Engineer: The target is a bacterial MoaD/ThiS family protein: MNDTVDQTVEVKVELFGRARIAADRREVTVVVPNRAGARDVAAALLESCPELEGLAVLEDGSGLLESYTLNLNGTTFIGESPVPIEPGDTLLLFSSQAGG

The starting minibinder is: SLEDEIFLKKLLRELKKIFPDAKSINIELYPQPDIPAQVLIYLKIKSATDEQVEKFKKVANKFGYKLVYKIFDPKNNMLIFIIEKMTEEELEEQ

In silico complex, binder last:
């Protein structure tokens, strides 16, 4: 059976800096494909945490603002190319530059 | 606040001692009433040794903060430390 297509996972996104202030919380839980890129996570973030619209997430949910970065478990930057996301993983959302 | 400004100046002074090769150091304090305060530290630096990181951890602990993430962005030669204020329980264990 080839039934691994369209698999999803719940994952915690920890918020830092201005995003944490805007959301007024440490983290949000989102649902993403079990292989996810930054665009997948941005869309899920906008759905779960609309406070991030126009701050960390583009208004249409198509991606992150250029200055924002996702990192998996503090070890792997997530860009356009999807990476495996497993239960118990943590995504970090922060500005890649001071001032964000 | 004046307390925050004094803290940030002292932290910057210590960071300059530990990381003399950093081309820039930026420190941002993000306090919240009901969530532990965060500090994001951006070091423009090509690399850091384990000894430098351990010295930084000790300095952060002295100020009542714990290192929660160390992230190196090689595209920008940027070392990012994320530290959070310790709880009273964590401070008592030092």
């Amino acid at each position: 059976m080839n039934d691994t297509v369209d698999q999803t996972v719940e994952v915690k996104v920890e918020l830092f800096g201005r995003a944490r202030i805007a959301a007024d919380r440490r983290e949000v839980t989102v649902v993403v494909p079990n292989r996810a890129g930054a665009r997948d996570v941005a869309a899920a973030l906008l759905e779960s945490c609309p406070e991030l619209e126009g701050l960390a997430v583009l208004e249409d949910g198509s991606g992150l603002l250029e200055s924002y970065t996702l990192n998996l478990n503090g070890t792997t930057f997530i860009g356009e190319s999807p990476v495996p996301i497993e239960p118990g993983d943590t995504l970090l959302l922060f500005s890649s530059q001071a001032g964000g | 606040s004046l307390e925050d400004e004094i803290f940030l100046k002292k932290l910057l002074r210590e960071l300059k001692k530990i990381f003399p090769d950093a081309k820039s150091i930026n420190i941002e304090l993000y306090p919240q009433p009901d969530i532990p305060a965060q500090v994001l530290i951006y070091l423009k630096i090509k690399s850091a040794t384990d000894e430098q990181v351990e010295k930084f951890k000790k300095v952060a602990n002295k100020f009542g903060y714990k290192l929660v993430y160390k992230i190196f962005d090689p595209k920008n030669n940027m070392l990012i430390f994320i530290i959070e204020k310790m709880t009273e329980e964590e401070l008592e264990e030092q």

Analyst: Every structure and effect here comes from a computed prediction of the interface, not from measurement.

Engineer: Evaluate E to R at binder position 84: better binder, worse binder, or equivalent?

Analyst: Predicted equivalent, so the starting design remains the current lead. E84, on strand 4, forms a salt bridge with target R20, while arginine finds no lasting contact. That bridge appears dispensable.

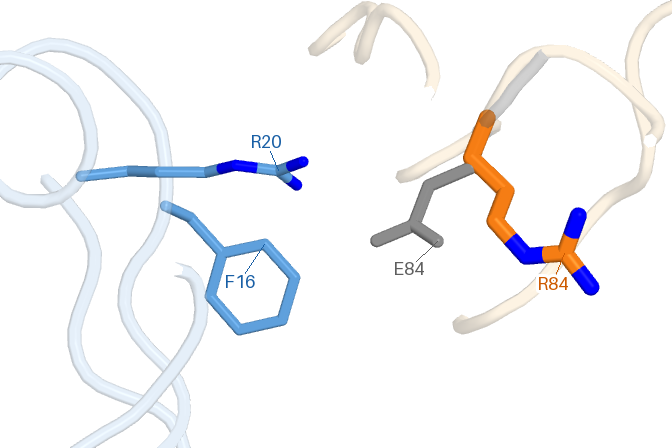
E to R at position 84, with the old side chain gray, the new one orange, and target F16 and R20 blue. Dashes in these pictures mark polar contacts in a single prediction; the description keeps to bonds found in a majority of the models.

Engineer: Before I order P to I at position 36, does it hurt binding?

Analyst: No, it's predicted to be essentially neutral. Isoleucine keeps this loop's backbone hydrogen bond to target R20 and gives up proline's contact with target R26 at no evident cost.

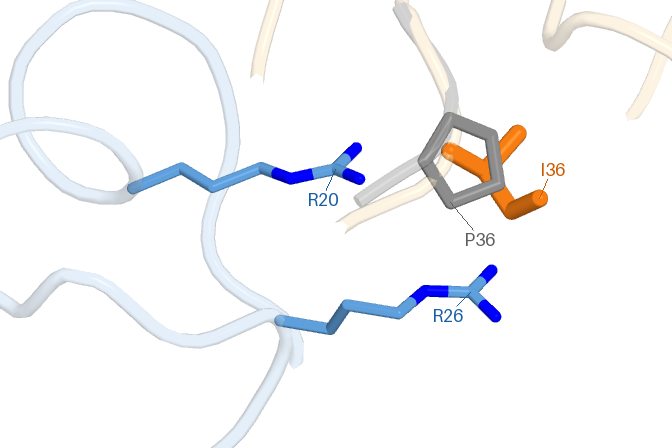
P to I at position 36, with target R20 and R26.

Engineer: Say what P to E at position 36 does to the interaction.

Analyst: Nothing notable; the modelled interaction holds. Glutamate only grazes target R20 and R26, and the backbone hydrogen bond goes, as does binder Q32's bond to target D24. Neither seems essential here.

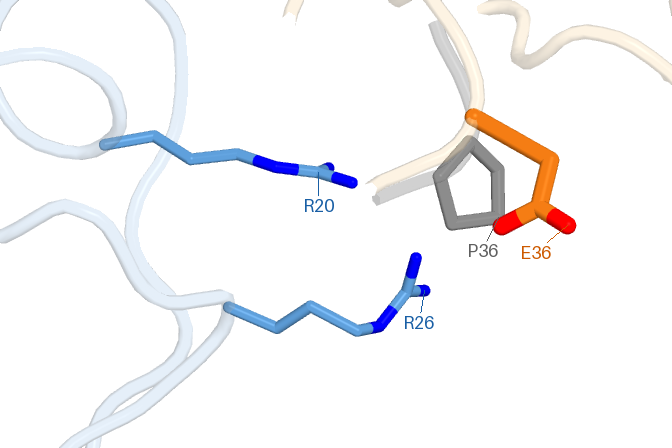
P to E at position 36, with target R20 and R26.

Engineer: Does F to M at position 72 give the target a stronger partner than the current lead?

Analyst: No, an equivalent one is predicted. Either side chain on strand 3 merely brushes target F77, so there is probably little to gain or lose.

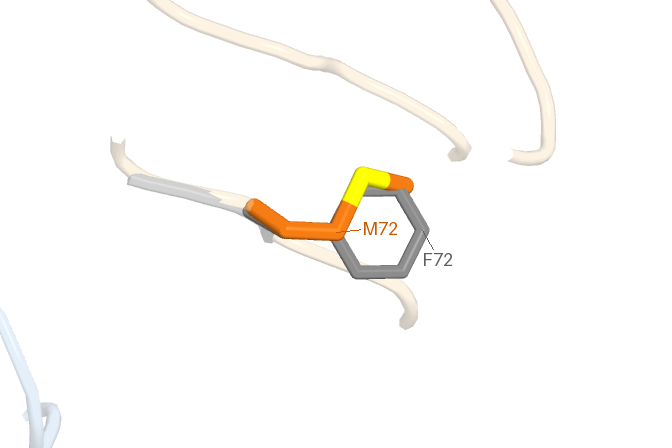
F to M at binder position 72.

Engineer: Is I to F at position 35 better, worse, or equivalent?

Analyst: A better binder by prediction, and this mutant becomes the current lead. The loop isoleucine rests against target R20, R25 and R26. Phenylalanine keeps these and adds target D24, although binder L40 slips off target F16. A broad ring plausibly covers the long arginine side chains more fully.

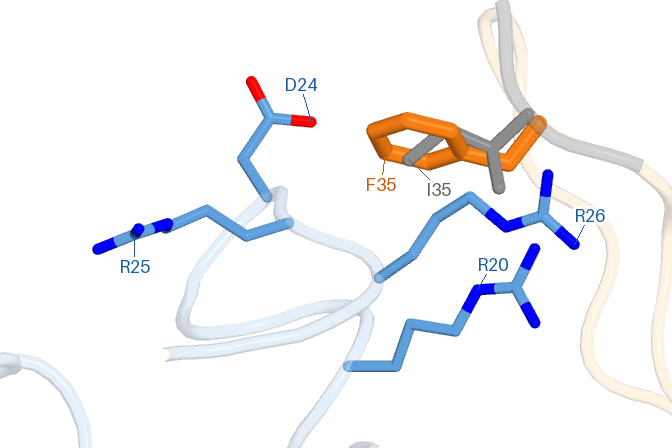
I to F at position 35, with target R20, D24, R25 and R26.

Engineer: Before P to V at position 31 goes on the order sheet, does binding suffer?

Analyst: No, it's predicted to help, so V31 joins F35 in the current lead. Proline skims target I21, and valine has no stable contact. Nearby, though, binder Y30's backbone gains a hydrogen bond to target R20, and binder Q32 bonds to that arginine's backbone. Removing the rigid proline may let the loop settle better, even as binder E84 loses its salt bridge.

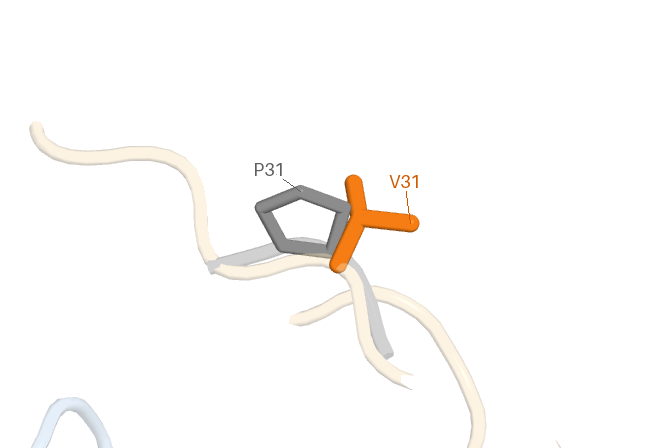
P to V at binder position 31.

Engineer: What does Q to N at position 38 do to the interaction?

Analyst: It tightens the predicted interaction and is carried forward. On strand 2, the shorter amide still touches target F16 and bonds to the backbone of target G17, but no longer reaches target R20. Binder Y69, I71 and I82 gain packing with target E14, N71 and F94 respectively, while binder Y30 and Q32 lose hydrogen bonds. The sheet may fit more snugly, outweighing those losses.

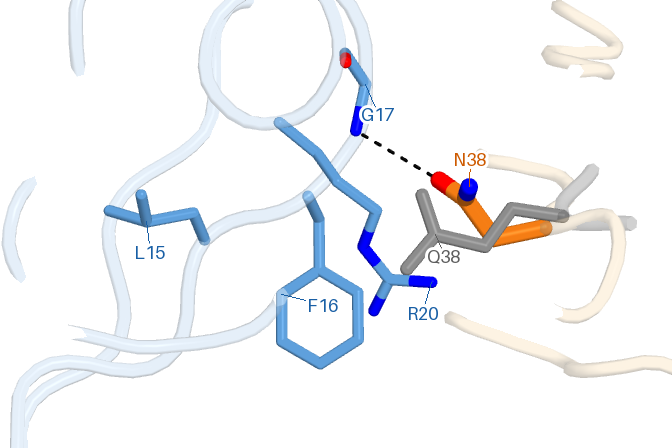
Q to N at position 38, with target L15, F16, G17 and R20.

Engineer: Check whether D to N at position 34 makes a stronger partner.

Analyst: No, it's computed to be equivalent. Neither loop residue steadily engages the target, which may be why removing the charge matters little.

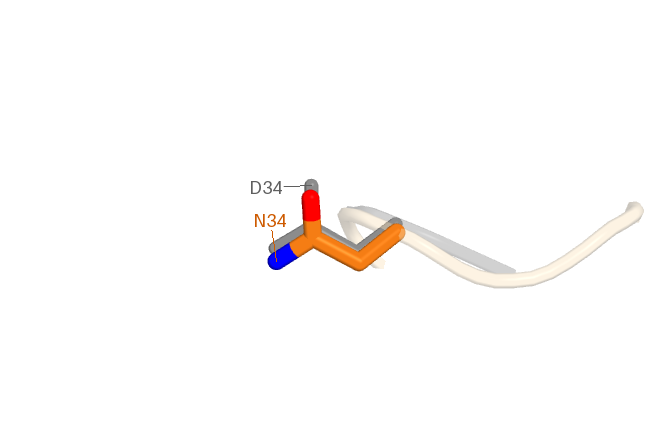
D to N at binder position 34.

Engineer: Evaluate Q to D at position 32: better, worse, or equivalent?

Analyst: A worse binder in the prediction, so Q32 stays. This loop glutamine lies against target R20 and I21. Aspartate loses that packing and sits near target D24, as binder D34 now does too. Repulsion between these negative charges is a likely contributor.

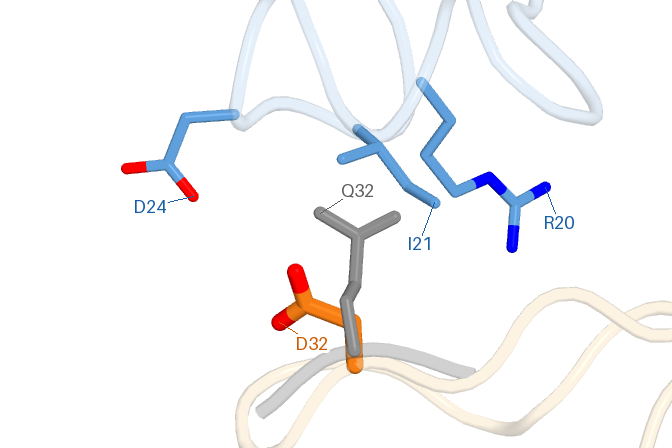
Q to D at position 32, with target R20, I21 and D24.

Engineer: Before I order K to R at position 9, does it hurt binding?

Analyst: No, it's expected to be neutral. This helix 1 position keeps its charge and has no persistent target contact either way.

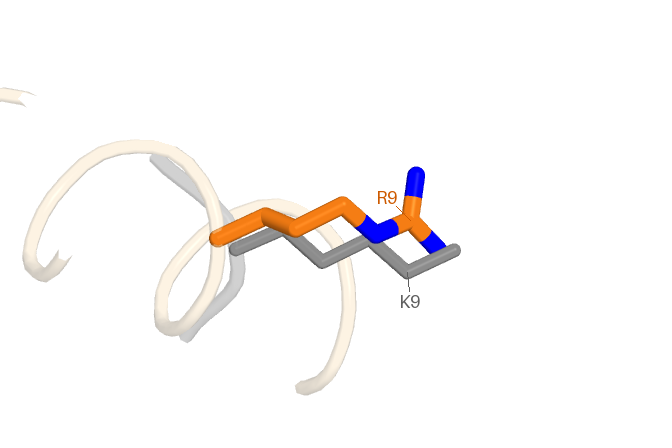
K to R at binder position 9.

Engineer: Say what V to L at position 68 does to the interaction.

Analyst: Little; the predicted interaction holds. Leucine reaches from strand 3 to target F16, which valine does not, but binder E84 loses its contact with that ring. The changes may cancel.

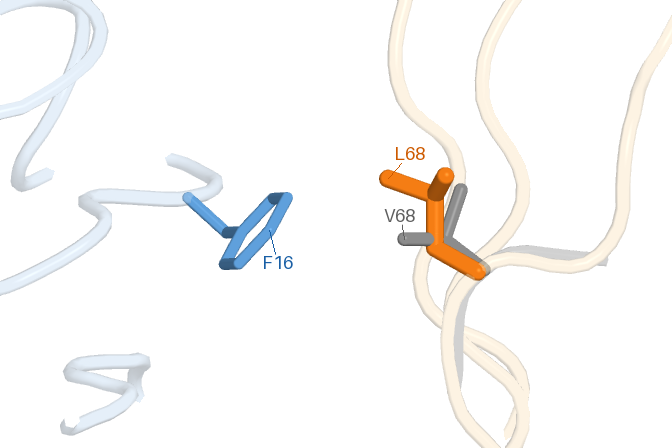
V to L at position 68, with target F16.

Engineer: Does F to E at position 35 make a stronger partner than the current lead?

Analyst: No, a far weaker one is predicted. Of the ring's contacts with target R20, D24, R25 and R26, glutamate keeps only R26. Binder P36 loses its backbone bond to target R20, and binder N38 and E84 leave target F16. Despite its arginines, this patch seems to prefer a broad nonpolar surface to an opposite charge.

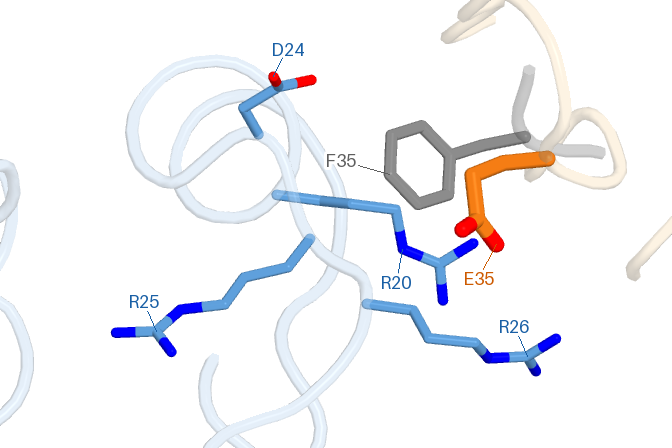
F to E at position 35, with target R20, D24, R25 and R26.

Engineer: Is L to T at position 15 better, worse, or equivalent?

Analyst: Equivalent, as modelled. Neither residue on helix 1 holds a target contact. Binder Q32 gains a hydrogen bond to the backbone of target I21, without clear benefit.

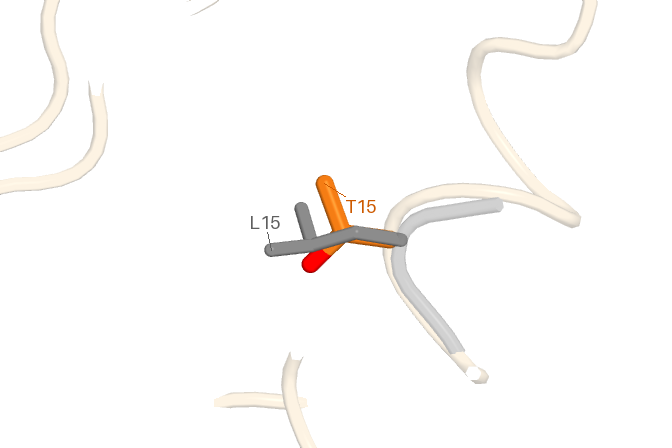
L to T at binder position 15.

Engineer: Before I add F to W at position 72 to the order, does binding suffer?

Analyst: No, the mutation is predicted to be neutral. Like phenylalanine and methionine, tryptophan only skirts target F77, suggesting a tolerant position at the edge of the interface.

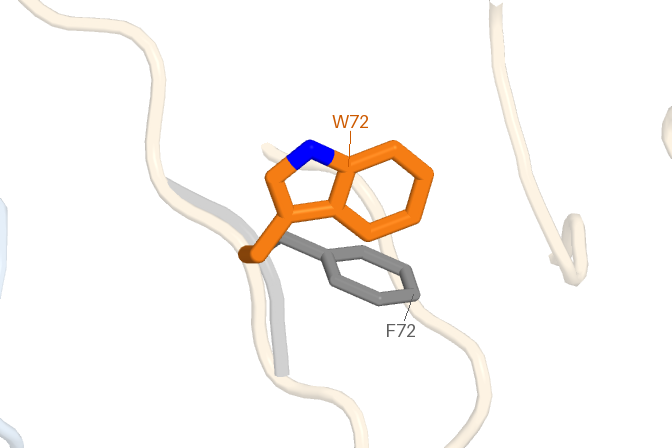
F to W at binder position 72.

Engineer: What does L to N at position 40 do to the interaction?

Analyst: It loosens the predicted interaction, so L40 stays. Leucine, on strand 2, lightly touches target F16, G17, F94 and S95; asparagine grazes only F16 and G17. Such faint contacts don't fully explain the drop. A polar amide may sit poorly by these rings and unsettle its neighbours, since binder Y42 leaves target S96 and binder E84 leaves target F16.

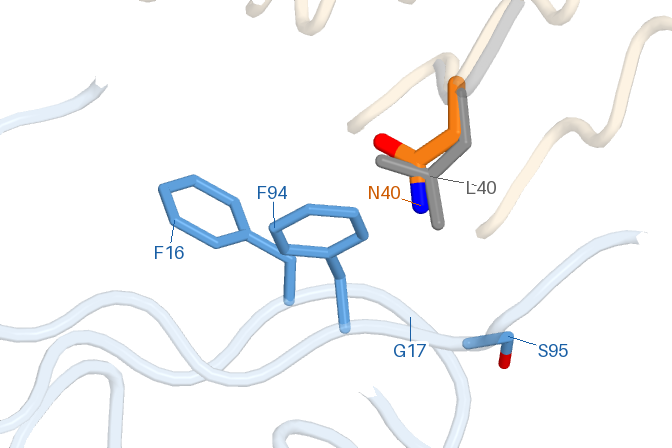
L to N at position 40, with target F16, G17, F94 and S95.

Engineer: Check whether Y to F at position 69 gives the target a stronger partner.

Analyst: No, a weaker one by prediction. On strand 3, both rings meet target F16, G74 and L92, but removing the hydroxyl loses the hydrogen bond and packing with target E14. That polar anchor probably matters, though some packing elsewhere also goes.

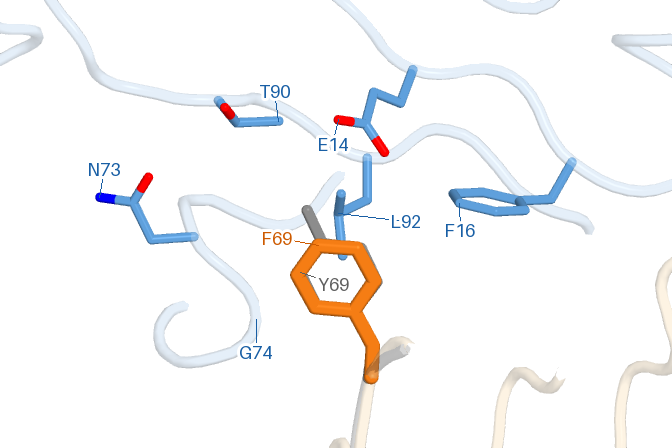
Y to F at position 69, with target E14, F16, N73, G74, T90 and L92.

Engineer: Which design comes out best overall?

Analyst: The one combining P to V at position 31, I to F at position 35 and Q to N at position 38. It is predicted to bind far better than the start, with a confidently modelled interface.

Its sequence is: SLEDEIFLKKLLRELKKIFPDAKSINIELYVQPDFPANVLIYLKIKSATDEQVEKFKKVANKFGYKLVYKIFDPKNNMLIFIIEKMTEEELEEQ

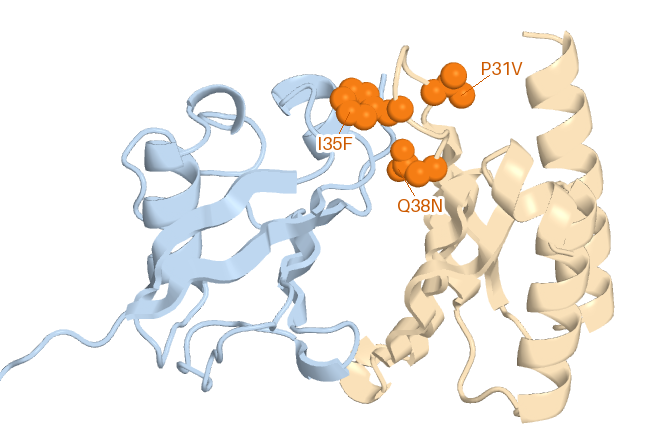
The final complex, with the target pale blue, the binder pale orange, and side chains that differ from the start as orange spheres.

Engineer: What does this target want from a binder?

Analyst: The predictions favor an aromatic ring at binder position 35, lying across target R20, D24, R25 and R26. In the same loop, they prefer valine to proline at 31 and neutral glutamine to aspartate at 32.

On the binder's sheet, they favor a short amide at 38 bonding to target G17's backbone, nonpolar leucine at 40, and tyrosine at 69 reaching target E14. Binder I71, I80 and I82 together cover target F16, F77 and F94, while binder E28, Y30 and Y42 add flanking contacts, though no mutant tests these positions.

The changes to avoid are an acid at binder position 32 or 35, a polar amide at 40, and loss of the hydroxyl at 69. The substitutions tried at binder positions 9, 15, 34, 36, 68, 72 and 84 leave predicted binding about the same.